Student: The site on this Rhodothermus marinus nucleotidyltransferase family protein mixes greasy side chains with acidic ones and exposed backbone. How can a nanobody cover the grease without leaving polar groups stranded?

The target sequence is: MQTNTVELAEVLRQAVAILKAFGVRKVVLFGSAARGKPEISLQLGDLDLACEGLPATRFFEALGRLLRTLPIPVDLIDLEDPALPQTLRARVLQEGIILYEEDTPDAASVGN

The starting nanobody is: QVQLVESGGGVVQAGGSLRLSCAASGSLSNLVAMAWYRQAPGNVRRLVAAIVPALDRINYEDSVRGRFTISRDNAENTVSLQMNSLKPEDTAIYYCNVLRYDNGRGSKENSWGQGTQVTVSS

Here is the predicted structure of the unmutated complex.
């Protein structure tokens, strides 16, 4: 097993690029506090990502692509999943950091 | 471990301006984001503005867009929030936040300042 230094800039760019290729309109990075966990420093190593605009039928394909491509574990949450607890959705949107959001000129014209 | 010290809070009249500063010390390798959050009385903590250096992106909460400007001074390891056209609803404790990935621990590291009070009087 190779012990590599993670180049986080590249990991984030790759994650966004992968999700954009699936048609995602928004990518949010969130922390363990949004998951309802205490503020203790967790040794997970994960990237916790949430998105809007991912077709539900492609969720596991997108997650699989992230896990196969990125050098650290990734979790993915579909913010538009009706089964997602509303408290979690609210916390992710209130505390999360937007990594990508479709540009304003196209926001109203994002195909329906 | 990153240590954060906020300054610049205070009391100001509506329409006024304040500049918050956050000095970061310690290791800033693998920086994910530098951000300002705020918490009004009786409310949850919410993002105000963030810089994501790796993606060259800046984010603002909708209610502050056009009034607040987040900036970073790499030479001073400082992130600042220029707050113009302040409104009473901007009254809150403002927190500096740094998120980085610690390769040695293989985990995210989330550091918070103590907070600085901003009070906007009408």

Tutor: We can ask that of each mutant, comparing it with the parent sequence, the best design so far. All structures and binding effects here are computed from modelled interfaces, not measured. Numbering runs sequentially along each chain, not by an antibody scheme.

Student: What does N30M/V52R do?

Tutor: Predicted affinity decreases sharply. The binder's Asn30, in CDR1, hydrogen-bonds to the backbone of target Val6 and Leu8, and its Val52, in CDR2, rests against target Leu99. The mutant has no reliable pose, but methionine cannot make those side-chain bonds, and arginine may bring charge to a greasy spot.

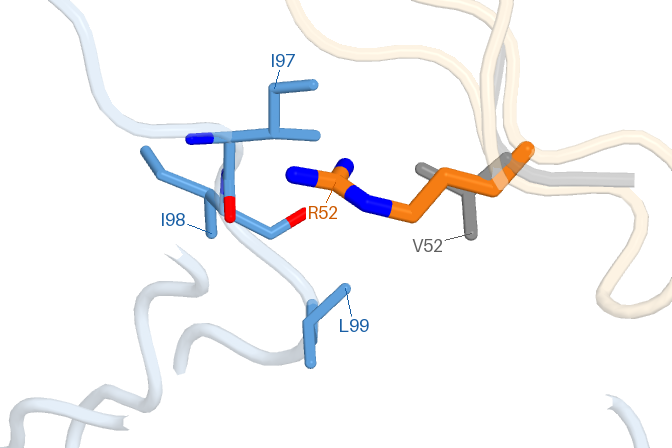
V52R laid onto the parent's pose near target Ile97, Ile98 and Leu99, with the old side chain gray, the new one orange and target residues blue. Here and below, any dashes link polar atoms that lie close in one sampled model; only those that persist from model to model count as bonds in the text.

Student: And V52I/A54V, in CDR2?

Tutor: Computed binding goes down. The binder's Ala54 sits against target Ala9, with a backbone hydrogen bond to Arg13. Both substitutions add bulk, so crowding is plausible, though the mutant's placement is too uncertain to tell.

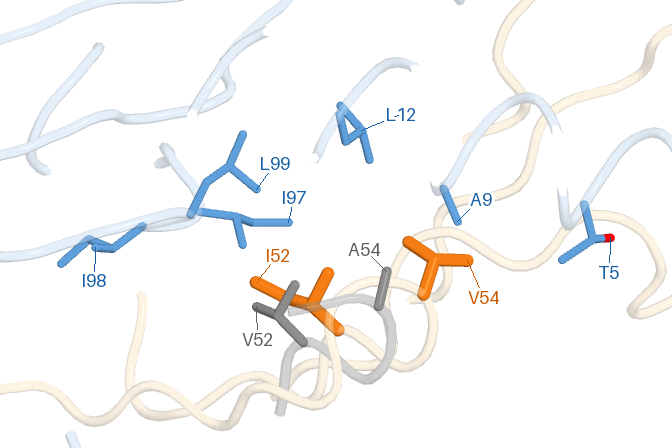
V52I/A54V near target Ala9, Leu12 and Leu99.

Student: What about N59D/G106D?

Tutor: That is computed to be strongly unfavorable, with no dependable pose. The binder's Asn59, in CDR2, hydrogen-bonds to the backbone of target Ile98, while its Gly106, in CDR3, has no lasting contact. Aspartate lacks asparagine's hydrogen-bond donor, and extra negative charge may suit this acidic site poorly.

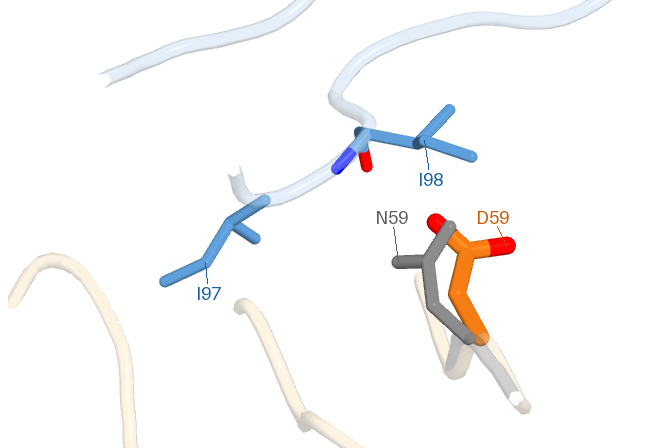
N59D laid onto the parent's pose beside target Ile97 and Ile98.

Student: How does R105Y/K108E fare in CDR3?

Tutor: Predicted affinity decreases. The binder's Arg105 has no regular partner, but its Lys108 lies against target Asp46 and forms a salt bridge with Asp48. Glutamate would presumably repel both, although the mutant's pose is unresolved.

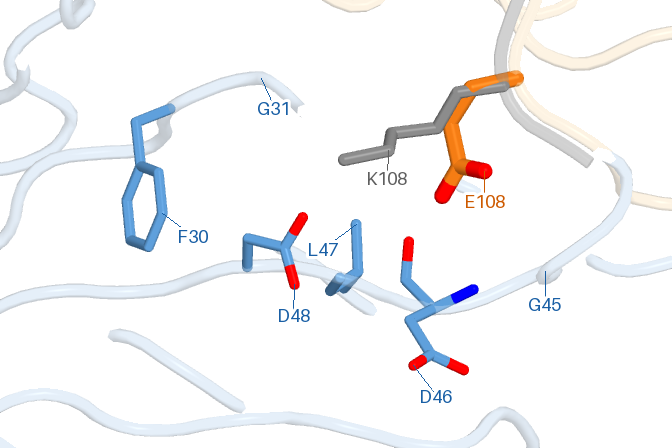
K108E laid onto the parent's pose near target Asp46 and Asp48.

Student: And L55E/N103Y?

Tutor: Computed binding goes down steeply. The binder's Leu55, in CDR2, contacts target Arg13 and Leu99; its Asn103, in CDR3, touches target Thr5 and bonds to the Val6 backbone. Glutamate may disrupt nonpolar packing, but without a trustworthy pose, neither substitution can be singled out.

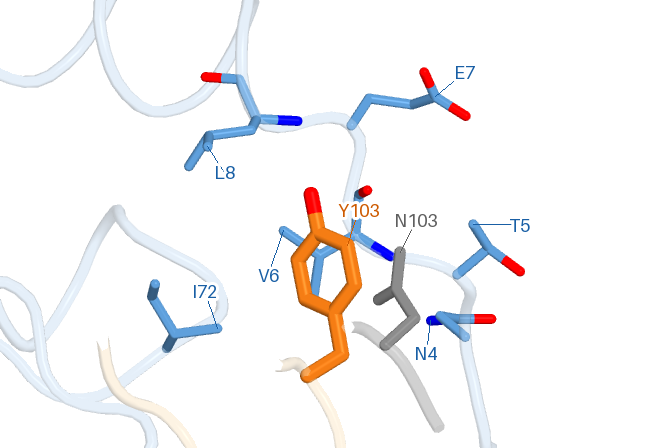
N103Y laid onto the parent's pose near target Thr5, Val6, Leu8 and Ile72.

Student: What happens with I58L/G106N?

Tutor: Predicted affinity increases, and this becomes the parent sequence. Neither position had a steady contact. Now Leu58, in CDR2, grazes target Ser109, Asn106 brushes target Asp46, and the binder's Asn59 gains contact with target Ile97. Such small changes do not clearly explain the gain.

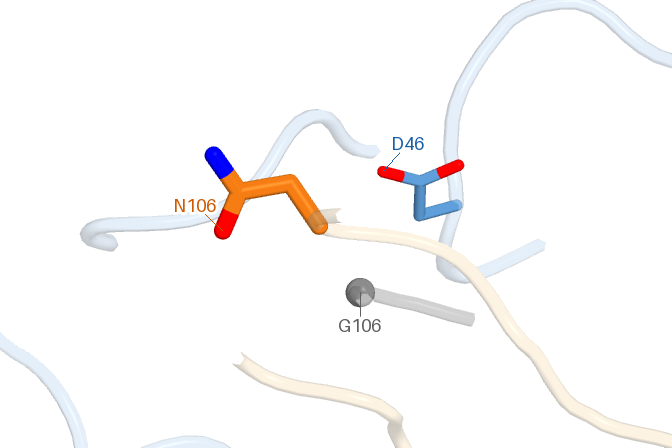
G106N beside target Asp46.

Student: What of D56E/N103F?

Tutor: It is computed to be favorable, so both substitutions are carried forward. In this parent, Asn103 only skims target Asn4 and Thr5, whereas phenylalanine settles against Val6, Leu8 and Ile72, a nonpolar patch suited to a ring. In CDR2, Asp56 grazed target Ser109, and the longer glutamate reaches Val110. Either could contribute, even as the binder's Lys108 loses its packing against target Asp46.

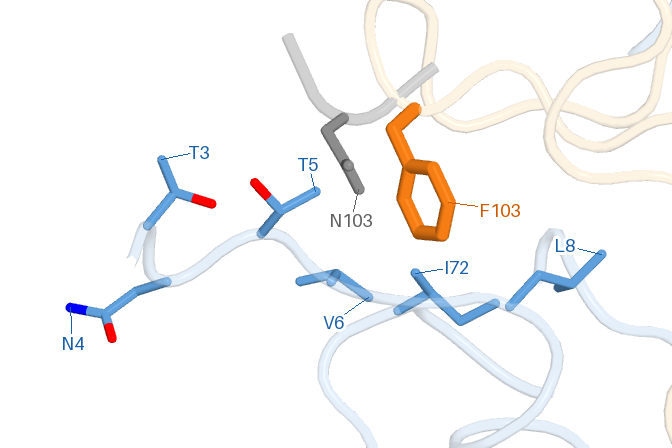
N103F among target Val6, Leu8 and Ile72.

Student: How about N30G/R57V?

Tutor: Computed binding goes down, and the pose shifts. Asn30 now lies against target Leu8, which glycine scarcely reaches. In CDR2, Arg57 bonds to the target's Ile98 backbone and lies along Ile98, Leu99 and Tyr100; valine keeps only faint contact. The salt bridge from binder Arg65 to target Asp106 also disappears. Either shortened side chain might be responsible.

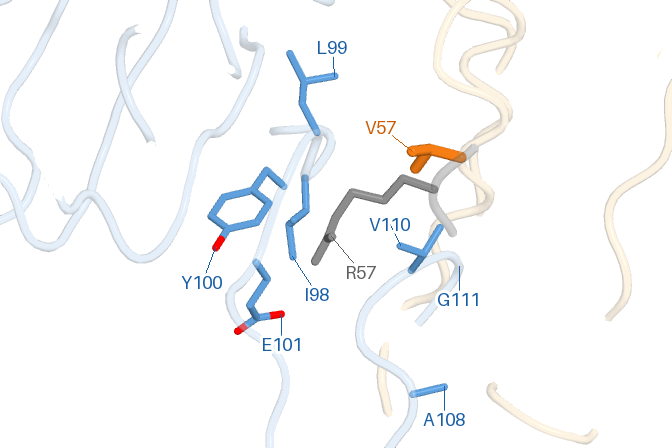
R57V near target Ile98, Leu99 and Tyr100.

Student: And S29E/N30G, in CDR1?

Tutor: Predicted affinity decreases. Ser29 had no stable contact, and glutamate only brushes target Asn4 and Thr5. Gly30 makes a backbone hydrogen bond to target Thr5 but gives up Asn30's contact with Leu8, which may be a poor trade.

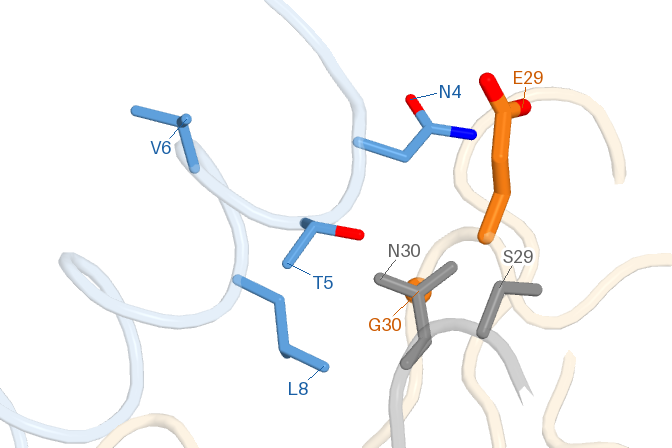
S29E/N30G near target Asn4, Thr5 and Leu8.

Student: What does P53I/F103L do?

Tutor: The pair is computed to be very unfavorable. Binder position 53 has no steady target contact either way. Leu103 still meets target Leu8 and Ile72, swapping Val6 for Glu7 and Val11. Despite new CDR3 contacts with target Leu42 and Gln43, the binder's Asn30, Ala50 and Val52 lose their packing. Removing proline may reshape CDR2, or losing the ring may reseat the binder.

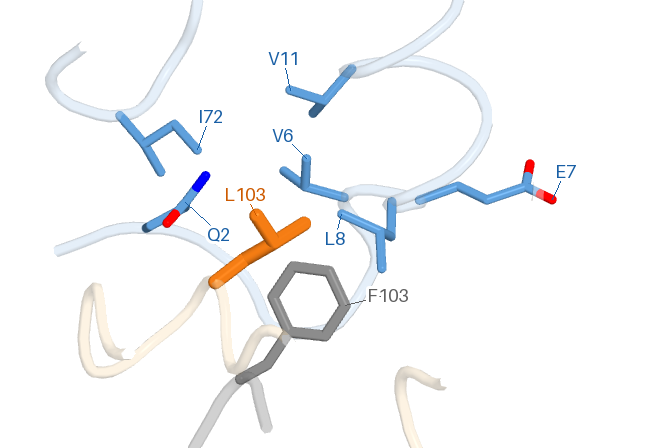
F103L near target Val6, Leu8, Val11 and Ile72.

Student: What about V32I/R57V?

Tutor: Computed binding goes up, giving a new parent sequence. In CDR1, Ile32 meets target Leu8 as valine did, perhaps more fully. Val57 again gives up arginine's hydrogen bond and most of its packing. The binder's framework Tyr60 and Arg65 gain contact with target Asp106 and Pro105, while its Tyr37 and Ala50 lose packing against target Glu95 and Ile97. Since R57V appears in both a gain and a loss, its companion substitution seems to matter.

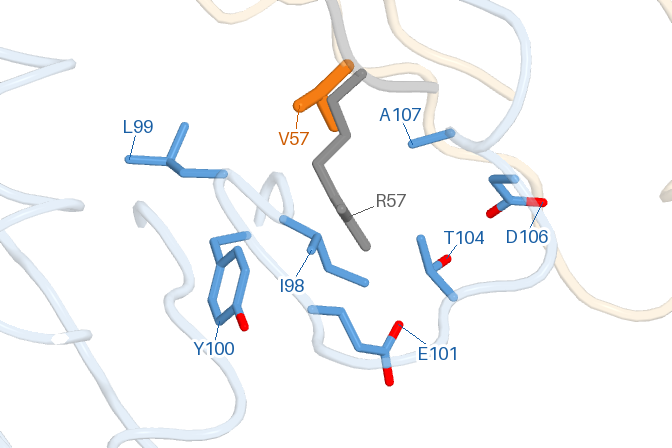
R57V near target Ile98, Leu99 and Asp106.

Student: And N30G/S107R?

Tutor: That is computed to be unfavorable. In CDR3, Ser107 grazed target Gly45, while arginine leans on Leu44, and the loop gains hydrogen bonds to the backbone there. But Gly30 loosens contact with target Leu8, and the binder's Tyr60 and Arg65 lose contacts with target Asp106 and Pro105. Those losses apparently outweigh the gains.

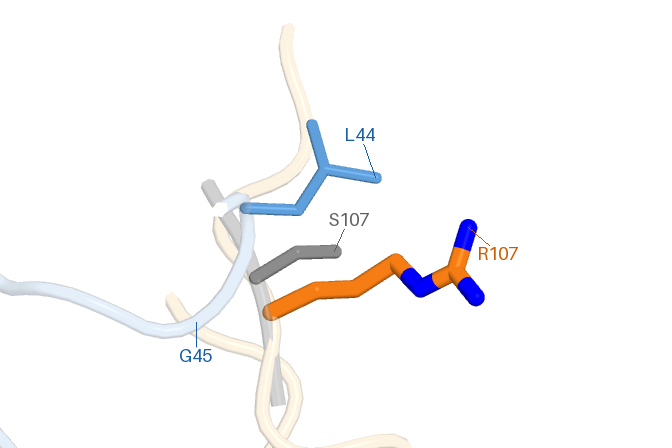
S107R beside target Leu44 and Gly45.

Student: How does A50G/K108L compare?

Tutor: Predicted affinity is essentially unchanged, and the parent sequence stays. Gly50 drops alanine's light touch on target Ile97. Leu108 only skims target Leu44 through Leu47, forfeiting lysine's Asp48 salt bridge and its hydrogen bonds to the Phe30 and Asp46 backbone. New packing may compensate: binder Ile32 against target Leu12 and Leu29, and binder Tyr37 against target Glu95.

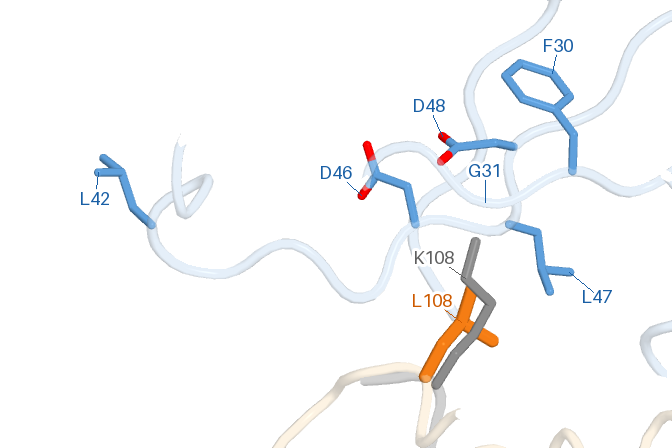
K108L near target Phe30, Asp46 and Asp48.

Student: What happens with L58V/N59K?

Tutor: Computed binding goes down a long way. Position 58 only grazes target Asp106 with either side chain. Lys59 still touches target Ile98 and bonds to Thr104, but loses asparagine's Ile97 contact and its bond to the Ile98 backbone. A short amide probably fits this strand better, and new CDR3 bonds to target Gly45 do not make up the difference.

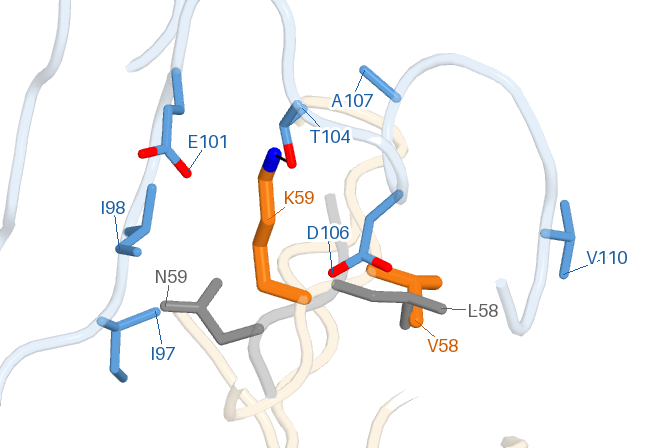
L58V/N59K near target Ile97, Ile98, Thr104 and Asp106.

Student: And N30R/N110F?

Tutor: Predicted affinity decreases greatly. Arg30 only brushes target Thr5 and Leu8, weakening Asn30's contact. In CDR3, Asn110 skimmed target Ser32, while phenylalanine rests on Gly31. The binder gains packing at target Glu95 and Ile97, but its Tyr60 loses a backbone hydrogen bond to target Asp106. The contacts do not readily explain so large a drop.

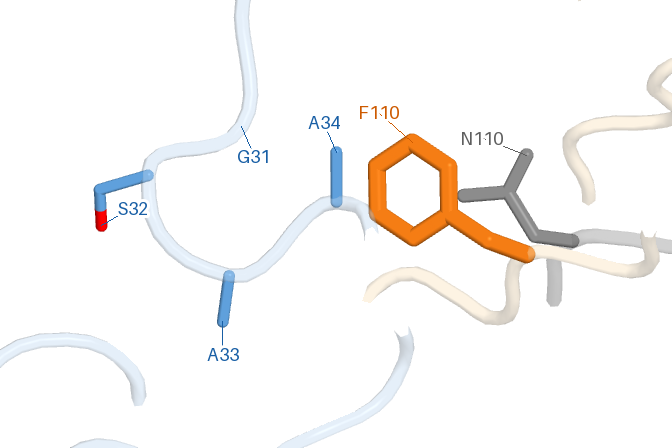
N110F beside target Gly31 and Ser32.

Student: What about N30K/Y101I?

Tutor: It is computed to be highly unfavorable, and the pose moves. Lys30 contacts target Asn4 instead of Leu8. In CDR3, Tyr101 covered target Leu8 and Ile72, but isoleucine has no steady contact. Binder Ala50 regains target Ile97 while Tyr60 loses packing against target Asp106. Uncovering the Leu8 patch from both sides is a likely cause.

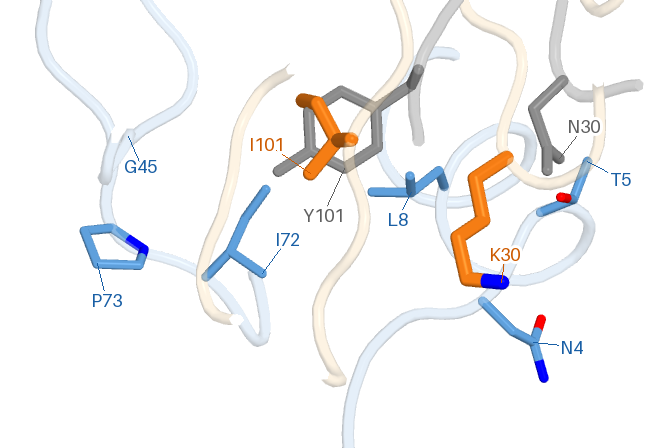
N30K/Y101I near target Asn4, Leu8 and Ile72.

Student: Which design comes out best overall?

Tutor: The one carrying V32I/D56E/R57V/I58L/N103F/G106N. Its predicted affinity is far above the start's, and its interface is modelled with confidence.

Its sequence is: QVQLVESGGGVVQAGGSLRLSCAASGSLSNLIAMAWYRQAPGNVRRLVAAIVPALEVLNYEDSVRGRFTISRDNAENTVSLQMNSLKPEDTAIYYCNVLRYDFGRNSKENSWGQGTQVTVSS

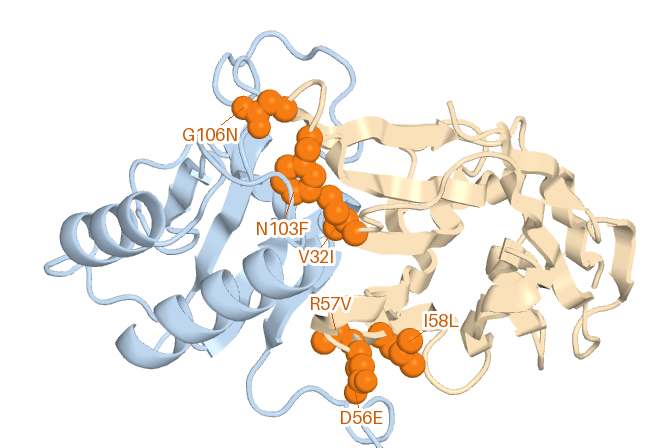
The whole final complex, with the target pale blue, the binder pale orange and side chains that differ from the start as orange spheres.

Student: So what does this target want from a binder?

Tutor: The predictions favor covering target Leu8 and Ile72 with the binder's aromatic Tyr101 and Phe103, while Ile32 and Asn30 also meet Leu8. Every mutant replacing Asn30 fares worse. In CDR2, they favor compact Val52 and Ala54 and nonpolar Leu55 against target Ala9, Leu12, Arg13 and Leu99, with neutral Asn59 bonding to the Ile98 backbone.

The modelled framework contributes too: binder Tyr37 and Leu47 bond to the backbone of target Glu95 and Gln94, and Tyr60 and Arg65 hold target Asp106. Binder Lys108 complements target Asp48, though a mutant with leucine there holds level.

The predictions argue against charge at binder positions 52, 55 and 59, an acid at 108, extra bulk at 52 and 54, and losing the rings at 101 and 103. Because substitutions come in pairs, each of these preferences remains an inference.